Client: The target is a bacterial HicA family toxin from a type II toxin-antitoxin system.

Target sequence: MPKFPVDAPKQRVIKSLEILGFRVIREREHISMERENPDGTKTPLTMPNHSKIKASTLRTICTQAGISRDDFLNAYEKT

Starting antibody Fv, numbered sequentially along each chain: VH: QVQLVQSGAEVRKPGASVKVSCKASGDSFTLYANSWVRQAPGQGLEWMGSIITAFDEIAYAQKFQGRVTITADESTSTAYMELSSLRSEDTAIYYCARSYIYLMTLDSWGKGTLVTVSS VL: DIQMTQSPSTLSASIGDRVTITCRASEGISYFLAWYQQKPGKAPKLLIYKASTLQSGAPSRFSGSGSGTDFTLTISSLQPDDFATYYCQQHYSDLETFGGGTKLEIK

Here is the predicted structure of the unmutated complex.
Amino acid sequence: MPKFPVDAPKQRVIKSLEILGFRVIREREHISMERENPDGTKTPLTMPNHSKIKASTLRTICTQAGISRDDFLNAYEKT
Amino acid sequence: QVQLVQSGAEVRKPGASVKVSCKASGDSFTLYANSWVRQAPGQGLEWMGSIITAFDEIAYAQKFQGRVTITADESTSTAYMELSSLRSEDTAIYYCARSYIYLMTLDSWGKGTLVTVSS
Amino acid sequence: DIQMTQSPSTLSASIGDRVTITCRASEGISYFLAWYQQKPGKAPKLLIYKASTLQSGAPSRFSGSGSGTDFTLTISSLQPDDFATYYCQQHYSDLETFGGGTKLEIK
Repeated sequence: MPKFPVDAPKQRVIKSLEILGFRVIREREHISMERENPDGTKTPLTMPNHSKIKASTLRTICTQAGISRDDFLNAYEKT
Repeated sequence: QVQLVQSGAEVRKPGASVKVSCKASGDSFTLYANSWVRQAPGQGLEWMGSIITAFDEIAYAQKFQGRVTITADESTSTAYMELSSLRSEDTAIYYCARSYIYLMTLDSWGKGTLVTVSS
Repeated sequence: DIQMTQSPSTLSASIGDRVTITCRASEGISYFLAWYQQKPGKAPKLLIYKASTLQSGAPSRFSGSGSGTDFTLTISSLQPDDFATYYCQQHYSDLETFGGGTKLEIK
């Protein structure tokens, strides 16, 4: 089973989520992002504004946004 | 709809501490933030702090910094708020509330726990 | 901290009236604003989130508008069940803050 990266750099996580169609809509203590889906609905997510993002946190981000582990890791490899 | 069950009413003397619990029913405790909001008699709502265990984050209102401790136990789906150095002004109803971490709006509330501080 | 100024503090109105309640943030908060309704002896209840999105189960006579610093809650035709206290809350910062509340009274 492929693993989420340990202590992923914040900028790489953001870029990975942008590849998956998300855009930043707020950057304070948290970073909020949204993706517009083909059916016109919007999928939100929020992540901590930390320099490094833990693997367990990446799991929570992907779960809240319905992003599969494989889709995230594929995007992550492209960054 | 999620149910938030709070511990019972408390009476304390000035200078003591109180710890209030809030048990959430349901799955996926890590997808939510747990917040504490108090309301003194006849007064408005006052946000005290929040914990997001999935982010290893706790935020406290400046007014309560140093007196409030918020914790959570994921294995029991329970959040806790402890307020120390109690004063009569701390007499209030203490609500726990929950939000999805992507919204942070308080969509579920406990019934509140009355804490009375009197000599 | 972001200060939330809510007005009026008390509002008297009759059944059938159109009622507006305002909330102003001390700095821009985009649409990260919620409205809550609280009846005496009860916990608050989420009414509107993202400034204008009605919570599931809330009556359609409630609407919210605004972005940035100025926000309004509107009740299009006041009903007996709407006499309550209303609070706004910003969650743009993780130091979330409530407005002072608006008590809506019958008169």

Consultant: Every structure and outcome here is a computed prediction, with no experimental measurement behind it.

Client: The first design is light-chain K50->Y, in CDR-L2, where the lysine has no stable contact with the target. What happens?

Consultant: The modelled interface is essentially unchanged. The tyrosine only grazes target P44, probably too little to matter, so the starting design remains the current lead.

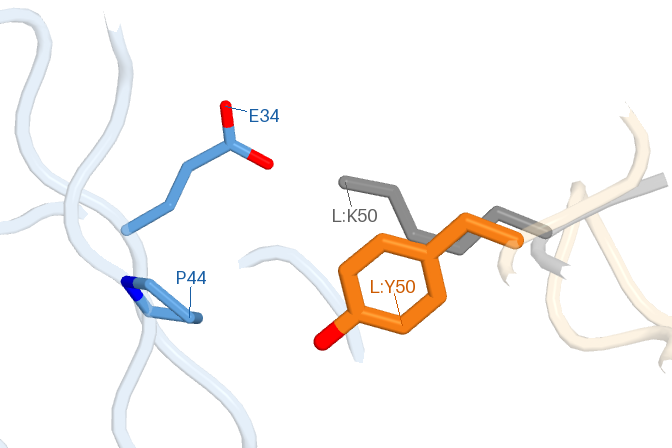
Light-chain K50->Y near target E34 and P44, with the old side chain gray, the new one orange and target residues blue. Dashes in these pictures mark polar contacts in a single prediction; the text counts only contacts that most of the models share.

Client: What about heavy-chain L31->F / light-chain Y31->E? The CDR-H1 leucine rests on target T63, and the CDR-L1 tyrosine hydrogen-bonds to target E34.

Consultant: The modelled interface deteriorates. The phenylalanine lies against target T60 and Q64, while the glutamate finds no lasting partner, perhaps repelled by E34. Heavy-chain A54 and D56 also lose their bonds to target T57 and K54. Either edit could be responsible.

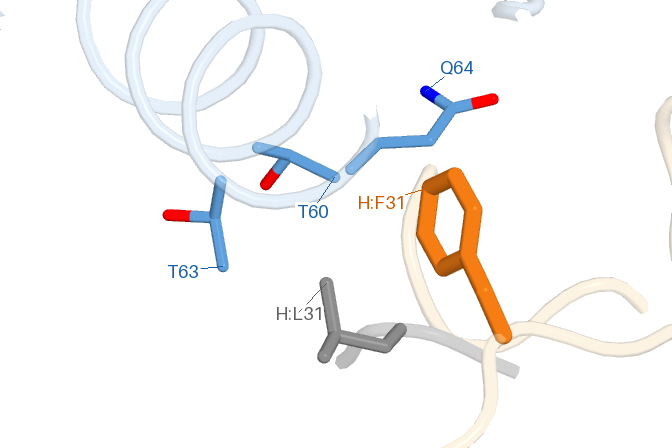
Heavy-chain L31->F with target T60, T63 and Q64.

Client: Light-chain F32, in CDR-L1, lies against target R26. How does F32->I fare?

Consultant: It leaves the modelled interface about level. Isoleucine still meets R26, so a ring seems dispensable here, though some nearby polar contacts disappear. The edit is not kept.

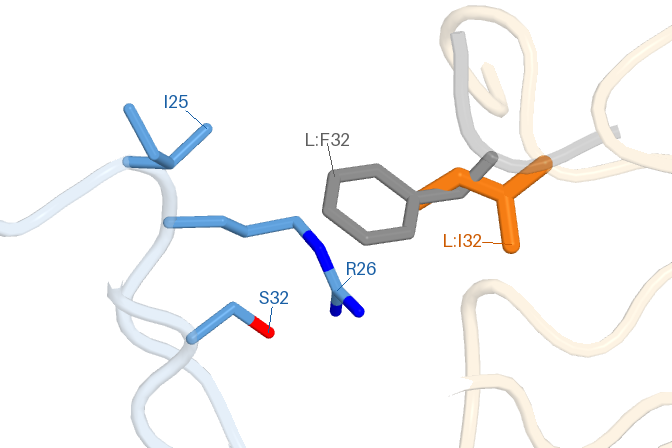
Light-chain F32->I with target I25, R26 and S32.

Client: Next is heavy-chain F55->P / I101->L. F55, in CDR-H2, nestles among target H30, T46, M47, P48 and T57, while I101, in CDR-H3, touches target Q64.

Consultant: Here the modelled interface deteriorates sharply, and no reliable binding arrangement emerges. Proline removes the ring and constrains the backbone, making it a plausible cause, but this pair cannot separate the edits.

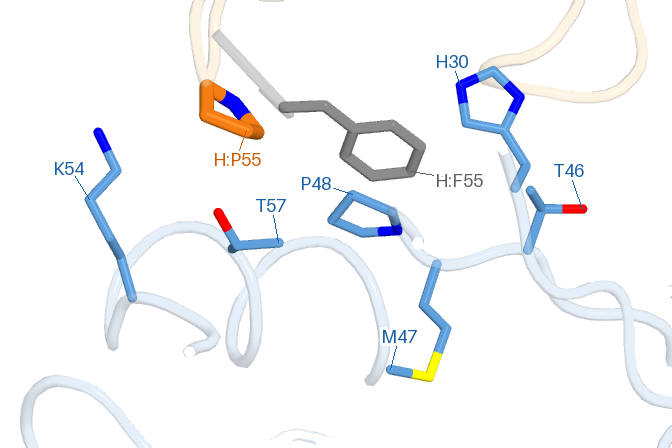
Heavy-chain F55->P, laid onto the earlier design's pose, with target H30, T46, M47, P48 and T57.

Client: And heavy-chain T30->N / Y102->N? T30, in CDR-H1, brushes target T60, and Y102, in CDR-H3, leans on target P44 and Q64.

Consultant: The modelled interface improves, and this becomes the current lead. Heavy-chain N30 still only brushes T60. N102 hydrogen-bonds to the backbone of target P44 and Q64, touches L45, and bonds to T46 through its own backbone. A compact amide probably suits these exposed backbone groups, though neither edit appears alone.

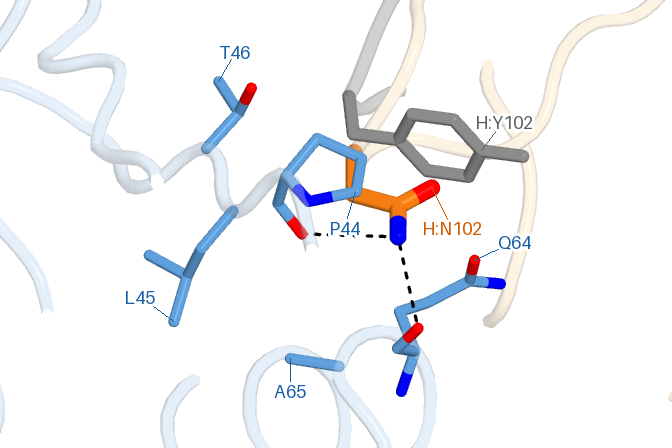
Heavy-chain Y102->N with target P44, L45, T46 and Q64.

Client: What does heavy-chain I101->L do by itself? The isoleucine now touches target T60 and Q64.

Consultant: Little changes in the modelled interface, so the current lead stays. Leucine keeps Q64 and makes a backbone hydrogen bond to target T46, while heavy-chain N102 loses its bond to target P44. This tolerance suggests that proline caused the earlier collapse.

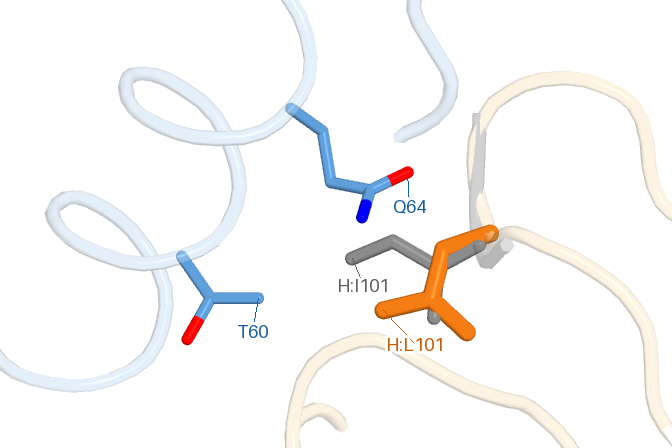
Heavy-chain I101->L with target T60 and Q64.

Client: Heavy-chain E57, in CDR-H2, hydrogen-bonds to target H30 and H50. What comes of E57->T?

Consultant: With threonine, the modelled interface deteriorates. It holds on to target H30 but loses H50. Glutamate's longer reach and carboxylate probably let it span both histidines.

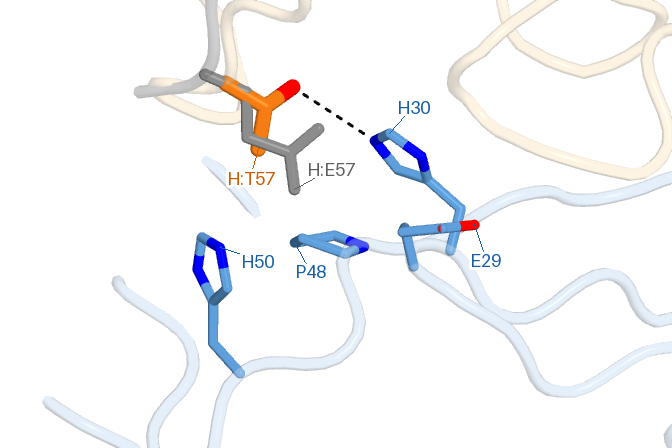
Heavy-chain E57->T with target E29, H30, P48 and H50.

Client: Now heavy-chain F55->Y / light-chain Y92->K. F55 occupies the patch around target M47 and P48. Y92, in CDR-L3, lies along target R26 and R28, with a backbone hydrogen bond to R26.

Consultant: The modelled interface deteriorates severely, leaving no dependable placement for the antibody. The added hydroxyl may crowd a snug site, or the lysine may be repelled by the arginines. The pair does not tell us which.

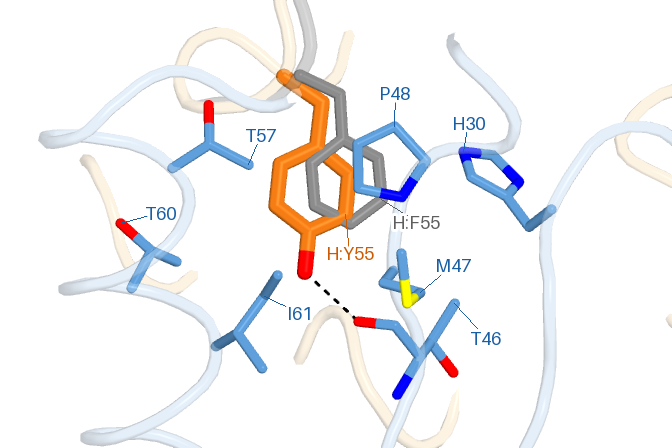
Heavy-chain F55->Y with target H30, T46, M47, P48 and T57.

Client: Light-chain S30, in CDR-L1, makes no lasting target contact. What about S30->L?

Consultant: This edit improves the modelled interface and joins the current lead. Leucine lightly touches target I25 and R26. It may add some nonpolar cover at the edge, though such faint contacts explain the gain only partly.

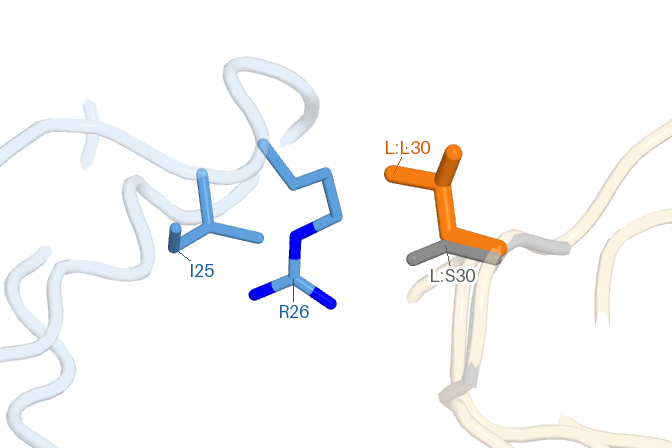
Light-chain S30->L with target I25 and R26.

Client: How about light-chain Y92->R, replacing the tyrosine that lies along target R26 and R28?

Consultant: The modelled interface deteriorates a great deal. Arginine still touches both, but puts positive charge beside positive charge and loses the backbone bond to R26. Repulsion is the likely reason, which would also fit the lysine design.

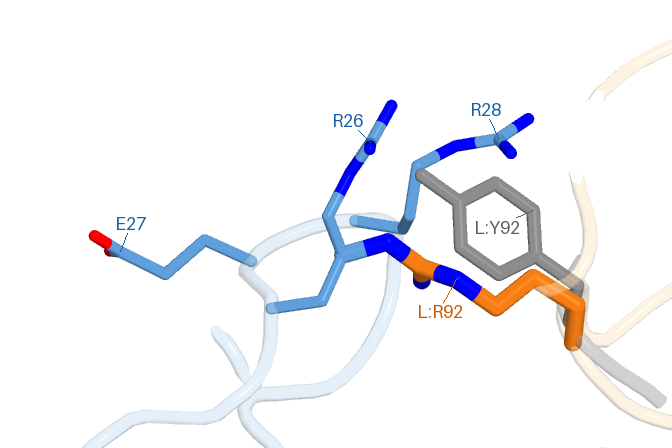
Light-chain Y92->R with target R26, E27 and R28.

Client: The next design is heavy-chain T105->S / D107->H. Both are in CDR-H3, and neither steadily touches the target.

Consultant: The modelled interface holds about even. The replacements make no stable contact either, which probably explains it, although heavy-chain N102 loses its backbone bond to target T46. Neither is carried forward.

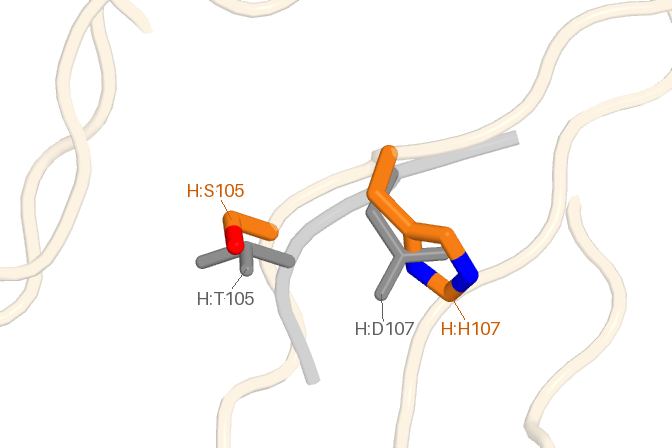
Heavy-chain T105->S / D107->H, with no target residue close enough to draw.

Client: And heavy-chain I101->Y / N102->Q? I101 touches target Q64 and bonds through its backbone to target T46. N102 hydrogen-bonds to the backbone of target P44 and Q64.

Consultant: There is a large deterioration in the modelled interface. Tyrosine meets T60 and Q64 on the target but loses the T46 bond. Glutamine stays against P44, L45 and Q64, without asparagine's hydrogen bonds to the P44 and Q64 backbone. Its extra length may misplace the amide, though the bulky tyrosine could also contribute.

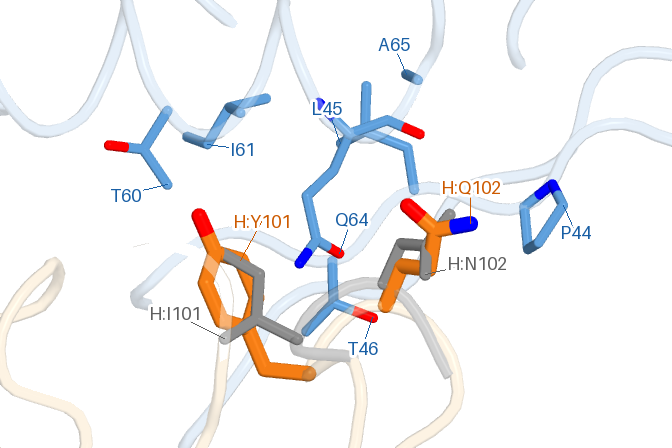
Heavy-chain I101->Y / N102->Q with target P44, L45, T46, T60 and Q64.

Client: What follows from heavy-chain N30->H / M104->E? N30 now hydrogen-bonds to target T60, and M104, in CDR-H3, just skims target H30 and T46.

Consultant: The modelled interface improves, so both edits enter the current lead. The new histidine rests on T60, and the glutamate forms a salt bridge with target R26 and a hydrogen bond to T46. Some neighbouring contacts fade, including light-chain Y92's backbone bond to R26. Charge pairing is a likely source of the gain, but the histidine may share the credit.

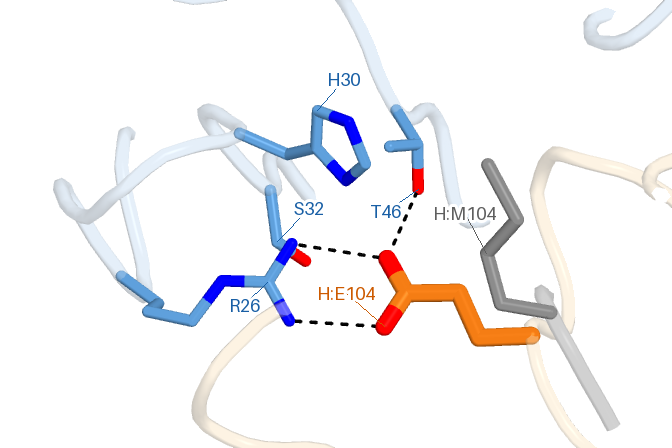
Heavy-chain M104->E with target R26, H30, S32 and T46.

Client: Consider heavy-chain F55->T. The ring still contacts target H30, T46, M47, P48 and T57.

Consultant: Without it, the modelled interface deteriorates markedly. Threonine reaches only P48 and T57, and heavy-chain A54 and E57 lose their hydrogen bonds to target T57 and H50. A small polar side chain apparently cannot fill the site or hold the loop in position.

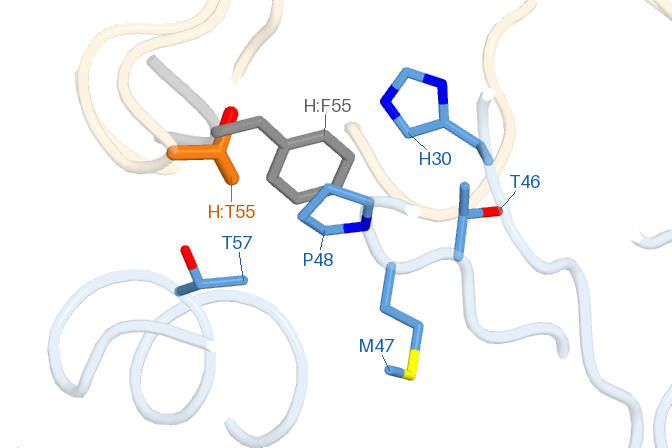
Heavy-chain F55->T with target H30, T46, M47, P48 and T57.

Client: What about heavy-chain I52->F / F55->L? I52, also in CDR-H2, grazes target H30, and F55 fills that same site.

Consultant: The modelled interface deteriorates steeply. The new phenylalanine presses on target H30, but leucine keeps only H30 and P48, and heavy-chain E104 loses its bond to target T46. Underfilling at position 55 would match the threonine result, though added bulk at 52 may also matter.

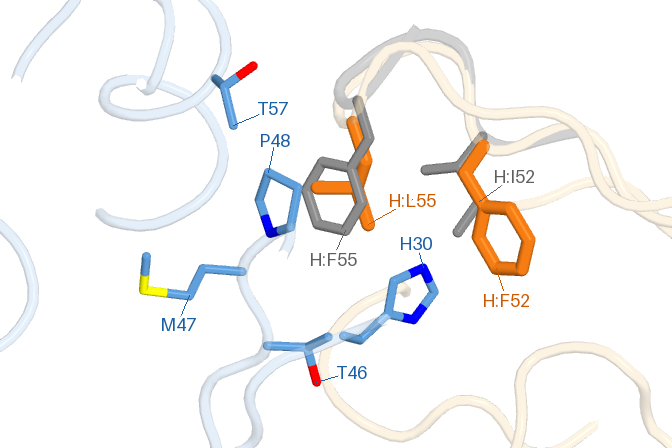
Heavy-chain I52->F / F55->L with target H30, T46, M47, P48 and T57.

Client: Which design is best overall?

Consultant: The current lead, with heavy-chain T30->H / Y102->N / M104->E and light-chain S30->L. Its modelled interface is confidently predicted and greatly improved over the start.

Final sequence: VH: QVQLVQSGAEVRKPGASVKVSCKASGDSFHLYANSWVRQAPGQGLEWMGSIITAFDEIAYAQKFQGRVTITADESTSTAYMELSSLRSEDTAIYYCARSYINLETLDSWGKGTLVTVSS VL: DIQMTQSPSTLSASIGDRVTITCRASEGILYFLAWYQQKPGKAPKLLIYKASTLQSGAPSRFSGSGSGTDFTLTISSLQPDDFATYYCQQHYSDLETFGGGTKLEIK

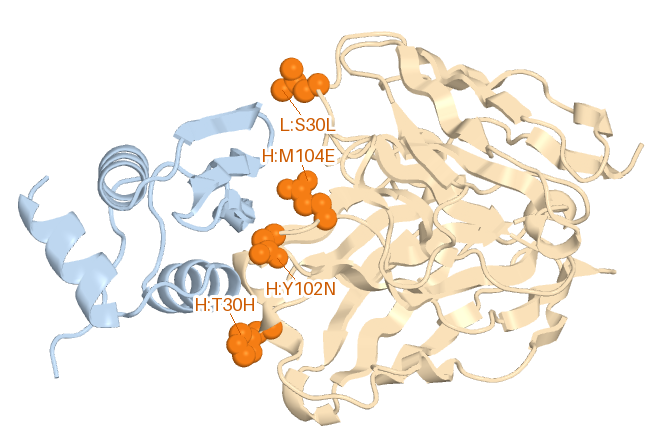
The whole final complex, with the target pale blue, the antibody pale orange and side chains that differ from the start as orange spheres.

Client: What does this target want from a binder?

Consultant: The predictions favor phenylalanine at heavy-chain 55, filling the site formed by target H30, T46, M47, P48 and T57. Every design replacing it fares far worse, though only threonine appears alone. Beside it, they favor heavy-chain E57 spanning target H30 and H50, and the best design retains heavy-chain D56 against target K54.

In CDR-H3, they favor isoleucine or leucine at 101, a short amide at 102 for the backbone of target P44 and Q64, and an acid at 104 for target R26 and T46. The evidence for 102 and 104 comes from paired edits.

On the light chain, they favor leucine at 30 near target I25, and tyrosine at 92 along target R26 and R28. The clearest things to avoid are positive charge beside those arginines, a smaller residue at heavy-chain 55, and shortening heavy-chain 57.